# Changing a nanobody against a Sarcina DUF4176 protein

The target, a DUF4176 domain-containing protein from an unclassified Sarcina: MKYDRLLPIGSVIRIRGGKDLLMIMGCNQVNLQTRQLFDYSGVLYPTGYTDDHHVYIFDHDDIEAVYAVGYLDEESRAFQQEAVMENKKLRTGAMTVDELLGTGRSFDR

The starting nanobody: QVQLQESGGGLVQAGGSLRLSCAAAGRTSGIAVMGWFRQAPGKEREFVGTMKWRSGSTYYADSVKGRFIISRDNAKNTVYLQMNSLKPEDTAVYYCAAGDNFSGLGPDGLYWGQGTQVTVSS

The two are predicted to dock like this:
Amino acid sequence: MKYDRLLPIGSVIRIRGGKDLLMIMGCNQVNLQTRQLFDYSGVLYPTGYTDDHHVYIFDHDDIEAVYAVGYLDEESRAFQQEAVMENKKLRTGAMTVDELLGTGRSFDR
Amino acid sequence: QVQLQESGGGLVQAGGSLRLSCAAAGRTSGIAVMGWFRQAPGKEREFVGTMKWRSGSTYYADSVKGRFIISRDNAKNTVYLQMNSLKPEDTAVYYCAAGDNFSGLGPDGLYWGQGTQVTVSS
Repeated sequence: MKYDRLLPIGSVIRIRGGKDLLMIMGCNQVNLQTRQLFDYSGVLYPTGYTDDHHVYIFDHDDIEAVYAVGYLDEESRAFQQEAVMENKKLRTGAMTVDELLGTGRSFDR
Repeated sequence: QVQLQESGGGLVQAGGSLRLSCAAAGRTSGIAVMGWFRQAPGKEREFVGTMKWRSGSTYYADSVKGRFIISRDNAKNTVYLQMNSLKPEDTAVYYCAAGDNFSGLGPDGLYWGQGTQVTVSS
């Protein structure tokens, strides 16, 4: 799987072995129980977020089909560039989970 | 449903080695991560190490890094824990765990085995 590129938040996809479609809602997601990094988090299409039992984490290579690509503009491309760089740092150990969570990156803008 | 069965526990002298196995059965096609946790008497269950199933990427607790090695046999849906340079403080019940892409992030997102006892004598 290529870590140089991530699908935009808002993309609609289906993962291998799944019947339902997911909407990508985040990237560079860490499962705190297993300490493993995943490329994406997603929620069920078309319902959206309901609760944490229905938030799924997966990698780009788990994606079997892409049904829609999220909205791309200058702002989202800048975010993607940052996300790809962070993904690489996390995969190589140059950044830890605690460092990612403590960056204070604004997701509320 | 995924069912996990550990094996390979036992009594071993300090400095020795032991290899644990965990076989997954049932609906295994969605397994994304497998790994190991342990629980000593009177303590909380603690993380030992995990492996992402497709990529083989591993992550280990600092207390075992360099001494424990996770490996797998994809054809048998089996993960292994090679434990080397064992210390008395490694004594615990070792649990296999698996997570899949379809379970969500809730508290019931991992499947657990029944555990296998490892005892390291001085």

The site spanned a target strand around Gln36 and Phe38, the adjoining loop bearing Thr34, another loop from Asp52 to Val55, and a patch including Ile15 and Asp62. The binder's CDR2 lay against the strand, while CDR3 reached both loops and Ile15. Numbering is sequential along each chain and follows no antibody scheme.

All structures and binding outcomes here were computed, and none was tested by experiment. Each mutant was made from, and compared with, the best binder design so far, called the parent sequence.

## Valine 33 to isoleucine and threonine 50 to tyrosine

The binder's Val33 and Thr50 both rested against target Thr34, and Thr50 also hydrogen-bonded to that residue's backbone and to target Gln36. The mutant was predicted to associate far less readily than the parent sequence. No reliable pose emerged. Larger side chains may have crowded this spot, but neither change could be blamed individually.

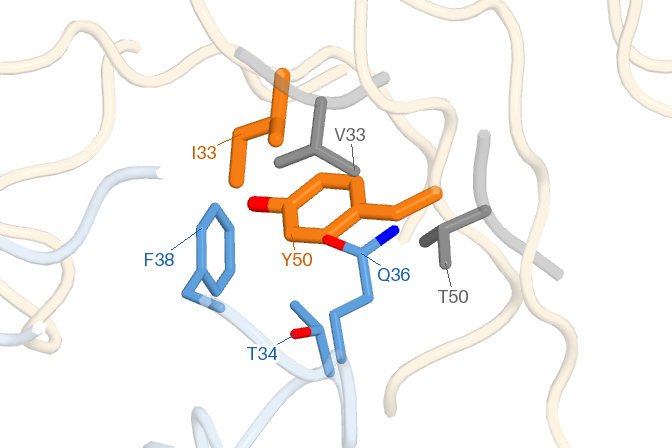
Valine 33 to isoleucine and threonine 50 to tyrosine near target Thr34, Gln36 and Phe38, with old side chains gray, new ones orange and target residues blue. Dashes in these pictures mark polar contacts in a single prediction; a bond that most other predictions lack is treated as absent in the text.

## Lysine 52 to tyrosine

Lys52, in CDR2, lay along the target's Gln36 and Phe38, hydrogen-bonded to its Leu37 backbone and formed a salt bridge with its Asp59. The prediction marked the mutant as a much worse binder. It had no dependable pose, probably because a rigid, neutral ring cannot replace a flexible chain with a charged tip.

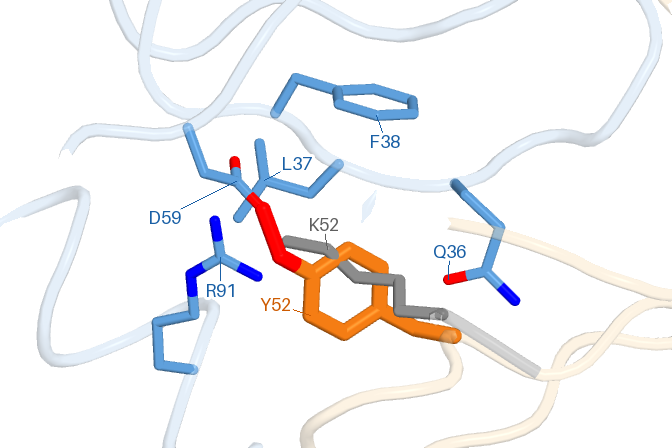
Lysine 52 to tyrosine beside target Gln36, Leu37, Phe38 and Asp59.

## Lysine 52 to arginine and glycine 104 to lysine

This mutant kept a positive charge opposite target Asp59 and added one at Gly104, which had only grazed the target's Asp52, His53, Val55 and Tyr56. Compared with the parent sequence, it showed a large loss of predicted affinity. Its placement was uncertain. Either arginine's broader tip or a long side chain replacing glycine could have spoiled the fit.

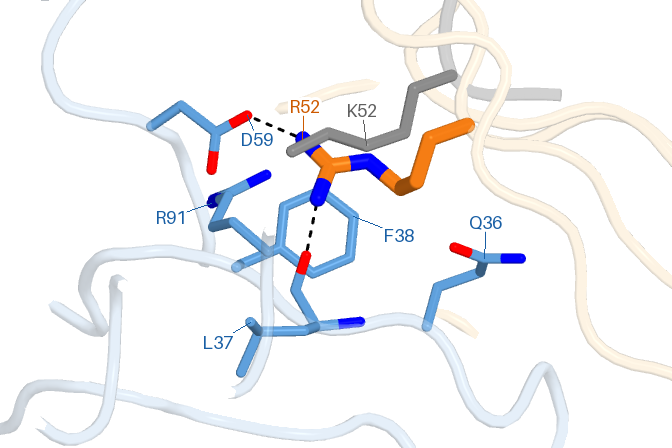
Lysine 52 to arginine beside target Leu37, Phe38 and Asp59.

## Glycine 106 to serine

Gly106, in CDR3, brushed target Gln33, Asp52 and His53. The mutant was predicted to associate about as readily as the parent sequence. The serine touched and hydrogen-bonded to target His53, but binder Leu105 lost its backbone bond to target Asp52. Gains and losses along the loop may have cancelled.

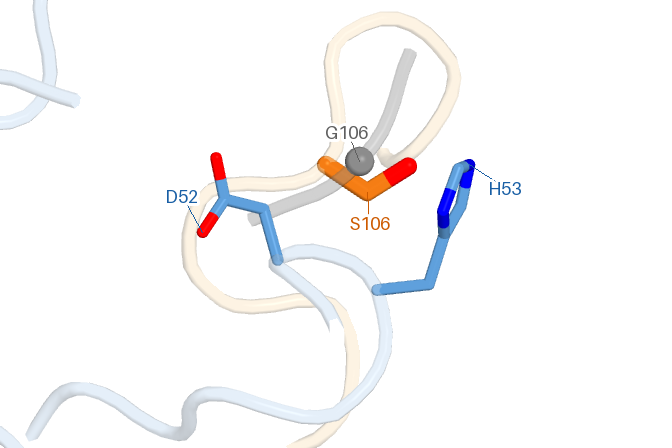
Glycine 106 to serine near target Asp52 and His53.

## Lysine 52 to glutamate and tyrosine 59 to leucine

These changes reversed the charge facing target Asp59 and removed the ring that leaned on target Arg35. The modelled result was a much poorer binder, with no trustworthy pose. Repulsion between glutamate and aspartate was plausible, although the leucine's share was unknown.

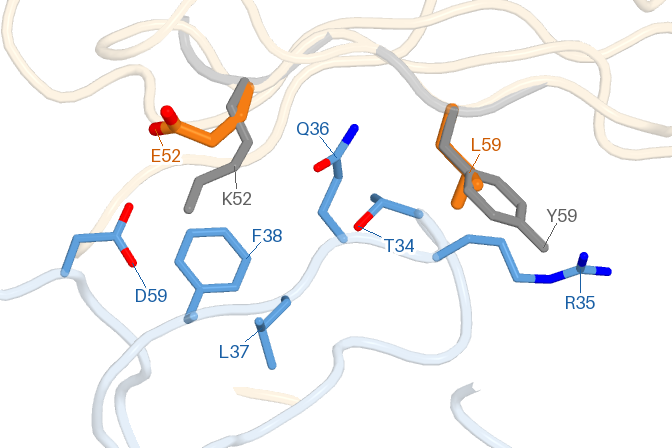
Lysine 52 to glutamate and tyrosine 59 to leucine, overlaid on the parent pose near target Arg35, Phe38 and Asp59.

## Lysine 52 to arginine and tyrosine 59 to glutamate

Arginine again replaced the lysine paired with target Asp59, while an acid replaced the tyrosine against target Arg35. Predicted affinity fell far below that of the parent sequence, and the binder could not be placed with confidence. Every mutant lacking Lys52 had now fared badly, suggesting a need for lysine's shape as well as its charge, though arginine was never tried alone.

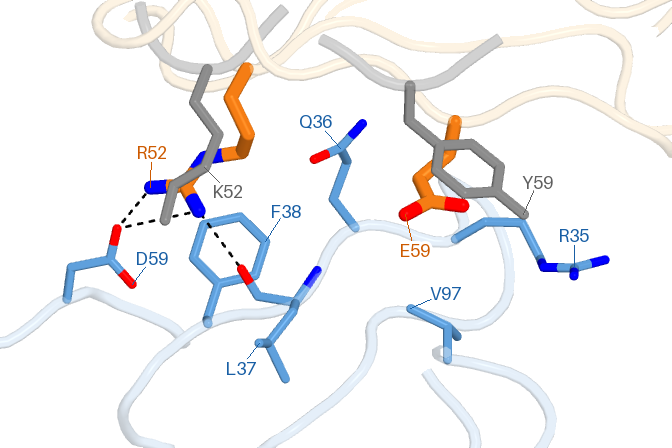
Lysine 52 to arginine and tyrosine 59 to glutamate near target Arg35, Phe38 and Asp59.

## Serine 103 to glycine

The binder's Ser103 made only glancing contact with target His53 and Tyr56. The mutant was expected to associate as readily as the parent sequence. Glycine stayed similarly peripheral, and binder Asp108 lost its hydrogen bond to target His53. Neither that bond nor the serine hydroxyl seemed essential.

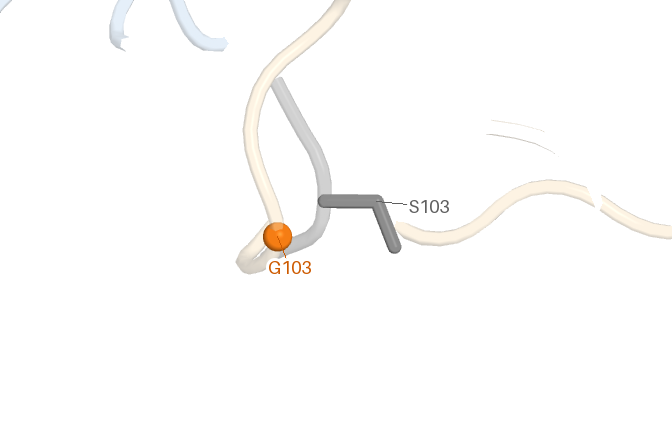
Serine 103 to glycine, with no target residue close enough to draw.

## Glycine 30 to arginine

Gly30, in CDR1, had no lasting contact with the target. The change was predicted to be roughly neutral. Arginine found no steady partner either, presumably because the position lay outside the interface.

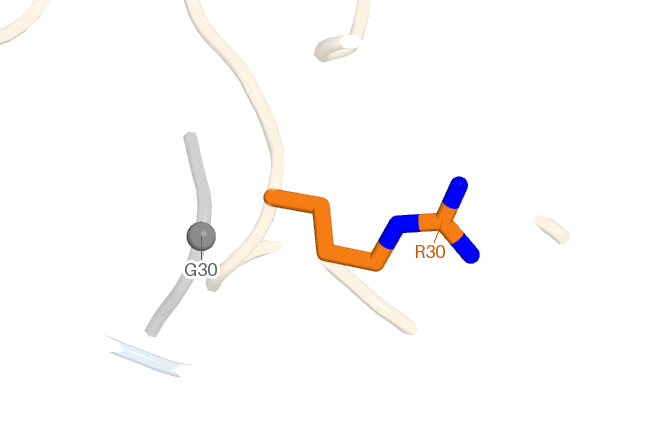
Glycine 30 to arginine, with no target residue near enough to show.

## Phenylalanine 102 to arginine

The binder's Phe102 sat against target Ile15, Gly17 and Gly18. Compared with the parent sequence, the mutant showed little change in predicted affinity. Arginine lay against target Tyr56 instead. The binder's Asn101 and Gly104 gained backbone bonds, while its Leu105 lost those to target Asp52 and Val55, so the loop apparently traded one comparable arrangement for another.

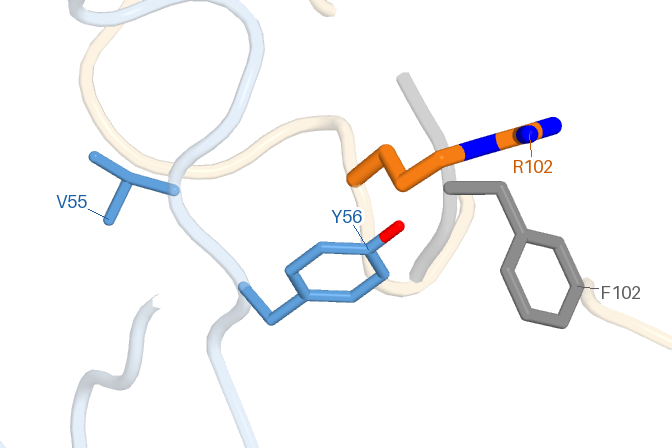
Phenylalanine 102 to arginine near target Val55 and Tyr56, with the old binder overlaid on the new pose.

## Asparagine 101 to aspartate

The binder's Asn101 touched target Ile15 and hydrogen-bonded to the backbone of target Ile57. The mutant was modelled as associating about as readily as the parent sequence. Aspartate left Ile15 but bonded to Ile57 backbone to backbone, a link that needs no particular side chain and may explain the tolerance.

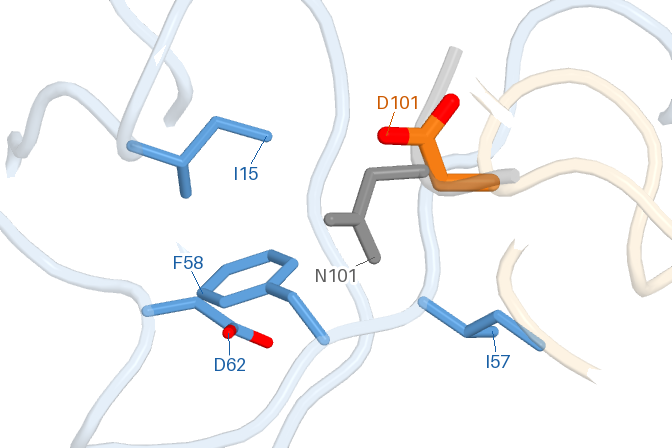
Asparagine 101 to aspartate near target Ile15, Ile57 and Asp62.

## Leucine 110 to isoleucine

Leu110, late in CDR3, covered target Gln33 and Thr34. The prediction indicated a worse binder. Isoleucine kept Gln33 but lost Thr34, and a new contact between binder Val33 and target Gln36 did not compensate. Branching closer to the backbone probably suited this surface less well.

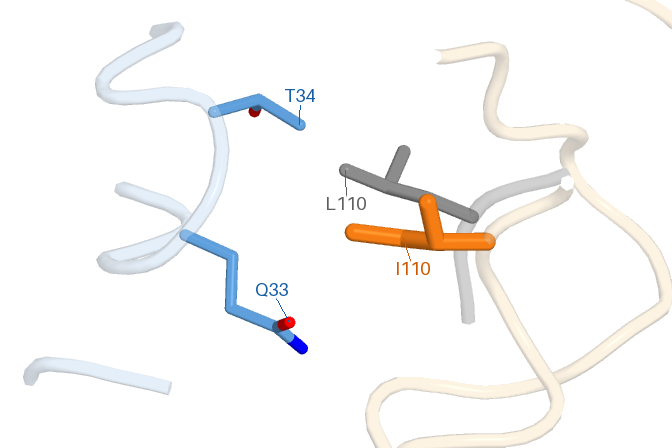
Leucine 110 to isoleucine beside target Gln33 and Thr34.

## Asparagine 101 to tyrosine and serine 103 to glycine

A ring replaced the amide that met target Ile15 and Ile57, and the serine skirting target His53 was removed. Predicted affinity stayed near that of the parent sequence. Tyrosine reached the target's Ile15, Phe58 and Asp62, hydrogen-bonding to Asp62, while glycine remained marginal. The loss of the bond to Ile57, and of binder Phe102's contacts with target Gly17 and Gly18, may have offset this.

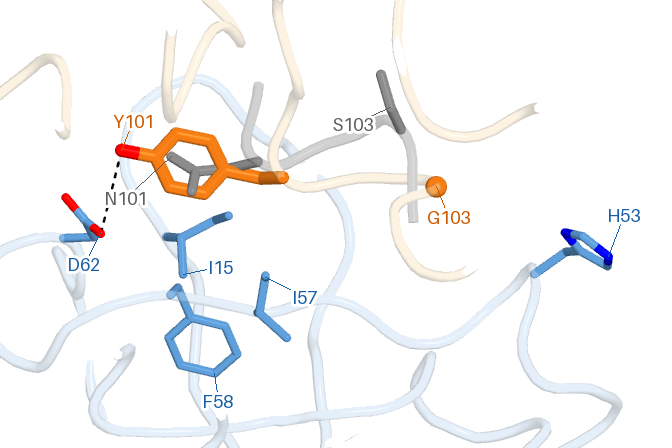
Asparagine 101 to tyrosine and serine 103 to glycine near target Ile15, His53, Phe58 and Asp62.

## Asparagine 101 to arginine

The asparagine beside target Ile15 and Ile57 was next replaced with a long, basic residue. This mutant was predicted to associate more readily and became the parent sequence. Arginine kept the Ile15 contact and formed a salt bridge with target Asp62. Reach and charge together probably helped, since neither the short aspartate nor the neutral tyrosine had brought a gain.

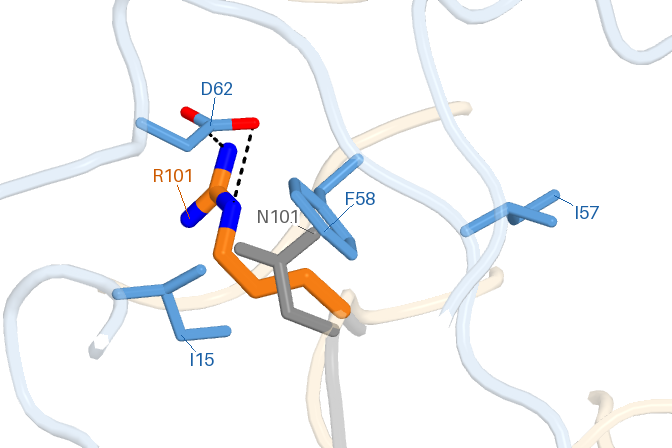
Asparagine 101 to arginine near target Ile15, Ile57 and Asp62.

## Glycine 99 to leucine

Gly99, early in CDR3, made no steady target contact. The mutant was computed to be a better binder, so Leu99 joined Arg101 in the parent sequence. Leucine nestled against target Phe38 and Ile57, although binder Leu110 lost touch with target Thr34. It likely filled a hydrophobic space that glycine had left empty.

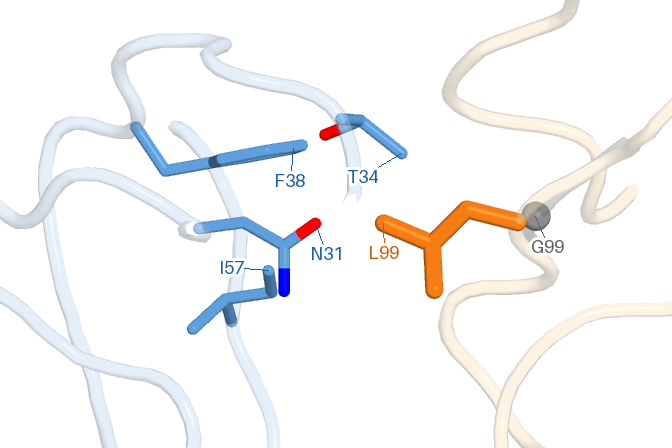
Glycine 99 to leucine among target Asn31, Thr34, Phe38 and Ile57.

## Leucine 105 to methionine

In this parent, Leu105 lay against the target's Val55, Ile57 and Phe107, and its backbone bonded to the target's Asp52, His53 and Val55. The mutant showed essentially no change in predicted affinity. Methionine lost His53 and Phe107 but kept the rest, suggesting that a similarly sized hydrophobic side chain sufficed.

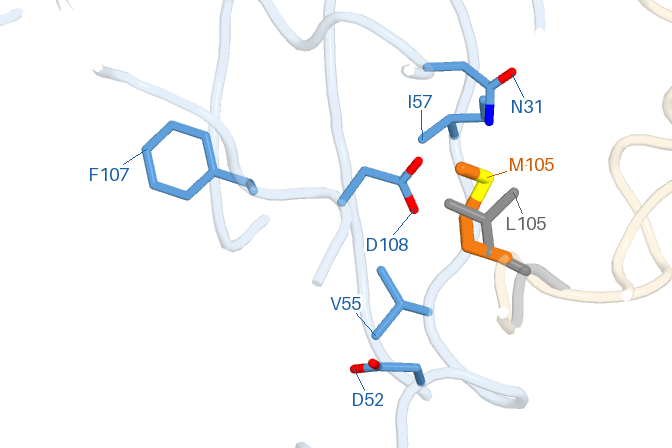
Leucine 105 to methionine near target Asp52, Val55, Ile57 and Phe107.

## Threonine 50 to leucine

The binder's Thr50 still hydrogen-bonded to target Thr34 and Gln36. The mutant was predicted to associate far less readily than the parent sequence, and no convincing pose was found. Like the earlier tyrosine, leucine was larger than threonine, so this position probably needed a small side chain with a closely placed hydroxyl.

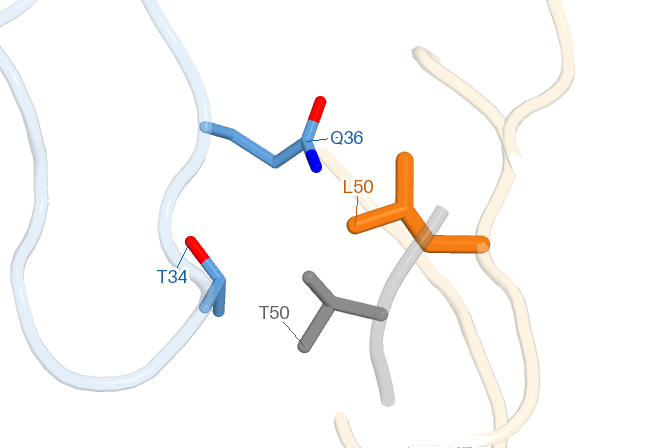
Threonine 50 to leucine beside target Thr34 and Gln36.

## Serine 29 to phenylalanine and glycine 106 to serine

The binder's Ser29 had no steady partner, while its Gly106 skimmed target Gln33, Asp52, His53 and Arg109. Together the changes gave a worse binder in the prediction. Phenylalanine only brushed target Gly17, and serine again bonded to target His53. Binder Leu99 shifted from target Phe38 to Asn31 and Thr34, and binder Arg101 and Phe102 both left target Ile15. Uncovering Ile15 may have been costly, but neither change was isolated in this parent.

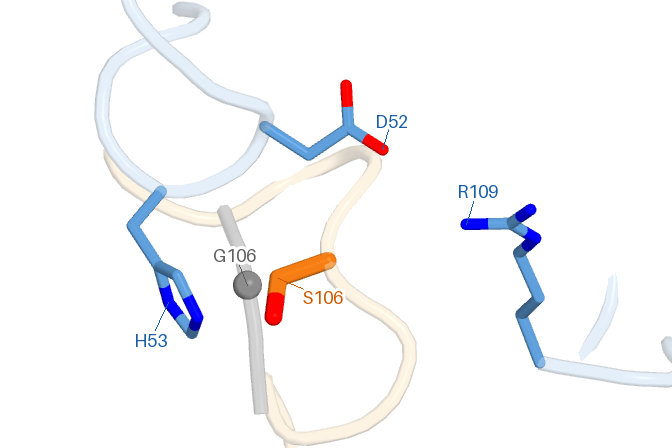
Glycine 106 to serine near target Asp52, His53 and Arg109.

## Phenylalanine 102 to arginine and glycine 106 to serine

The binder's Phe102 still rested on target Ile15, Gly17 and Gly18, with Gly106 at the edge of the target's His53 loop. Compared with the parent sequence, the mutant gained predicted affinity, and both changes were kept. Arg102 lay against target Tyr56 and bonded backbone to backbone with target Val55. Ser106 did likewise with target Asp52 and also hydrogen-bonded to target His53.

Binder Leu99 again moved to target Asn31 and Thr34, while binder Arg101 exchanged its salt bridge for a bond to the target's Arg16 backbone. Each change had been neutral alone in the starting design, so the gain may have required the pair, the presence of Leu99 and Arg101, or both.

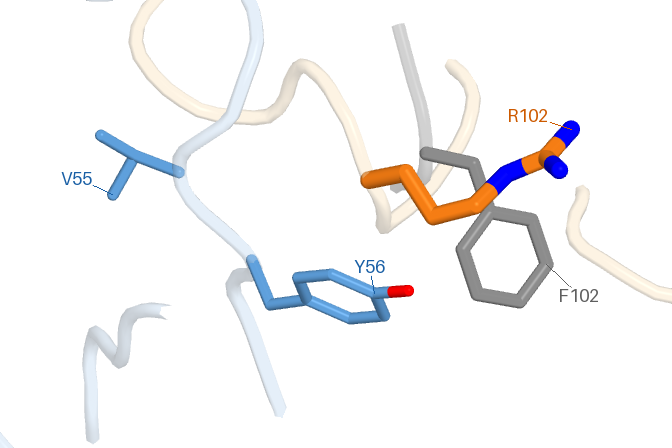
Phenylalanine 102 to arginine beside target Val55 and Tyr56, with the old binder overlaid on the new pose.

## The resulting design

The best design overall had this sequence: QVQLQESGGGLVQAGGSLRLSCAAAGRTSGIAVMGWFRQAPGKEREFVGTMKWRSGSTYYADSVKGRFIISRDNAKNTVYLQMNSLKPEDTAVYYCAALDRRSGLSPDGLYWGQGTQVTVSS

It carried glycine 99 to leucine, asparagine 101 to arginine, phenylalanine 102 to arginine and glycine 106 to serine, all in CDR3. It was predicted to bind far better than the starting nanobody, with a confidently modelled interface.

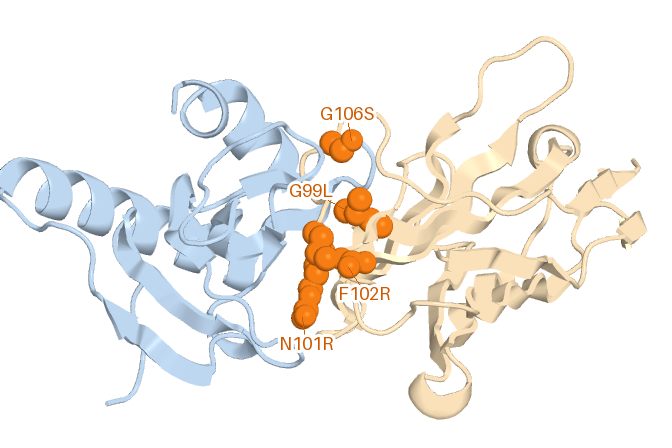
The final complex, with the target pale blue, the binder pale orange and side chains differing from the start as orange spheres.

## What the target wants from a binder

The predictions favored keeping the CDR2 anchors: a small, hydroxyl-bearing Thr50 against target Thr34 and Gln36, and a slender, positive Lys52 reaching past target Phe38 to Asp59. Every mutant that replaced either fared far worse. Binder Tyr59, beside target Arg35, was changed only alongside Lys52, so its own importance remained open.

In CDR3, they favored leucine at 99 to fill space, arginine at 101 beside target Ile15, and Arg102 together with Ser106 along the target's Asp52 to Tyr56 stretch, where backbone hydrogen bonds carried much of the contact. Binder position 105 accepted leucine or methionine against target Val55 and Ile57, whereas 110 preferred leucine to isoleucine.

The predictions argued against bulk at binder position 50 and against replacing Lys52. They offered no reward for the peripheral changes at 30 and 103, and no support for phenylalanine at 29.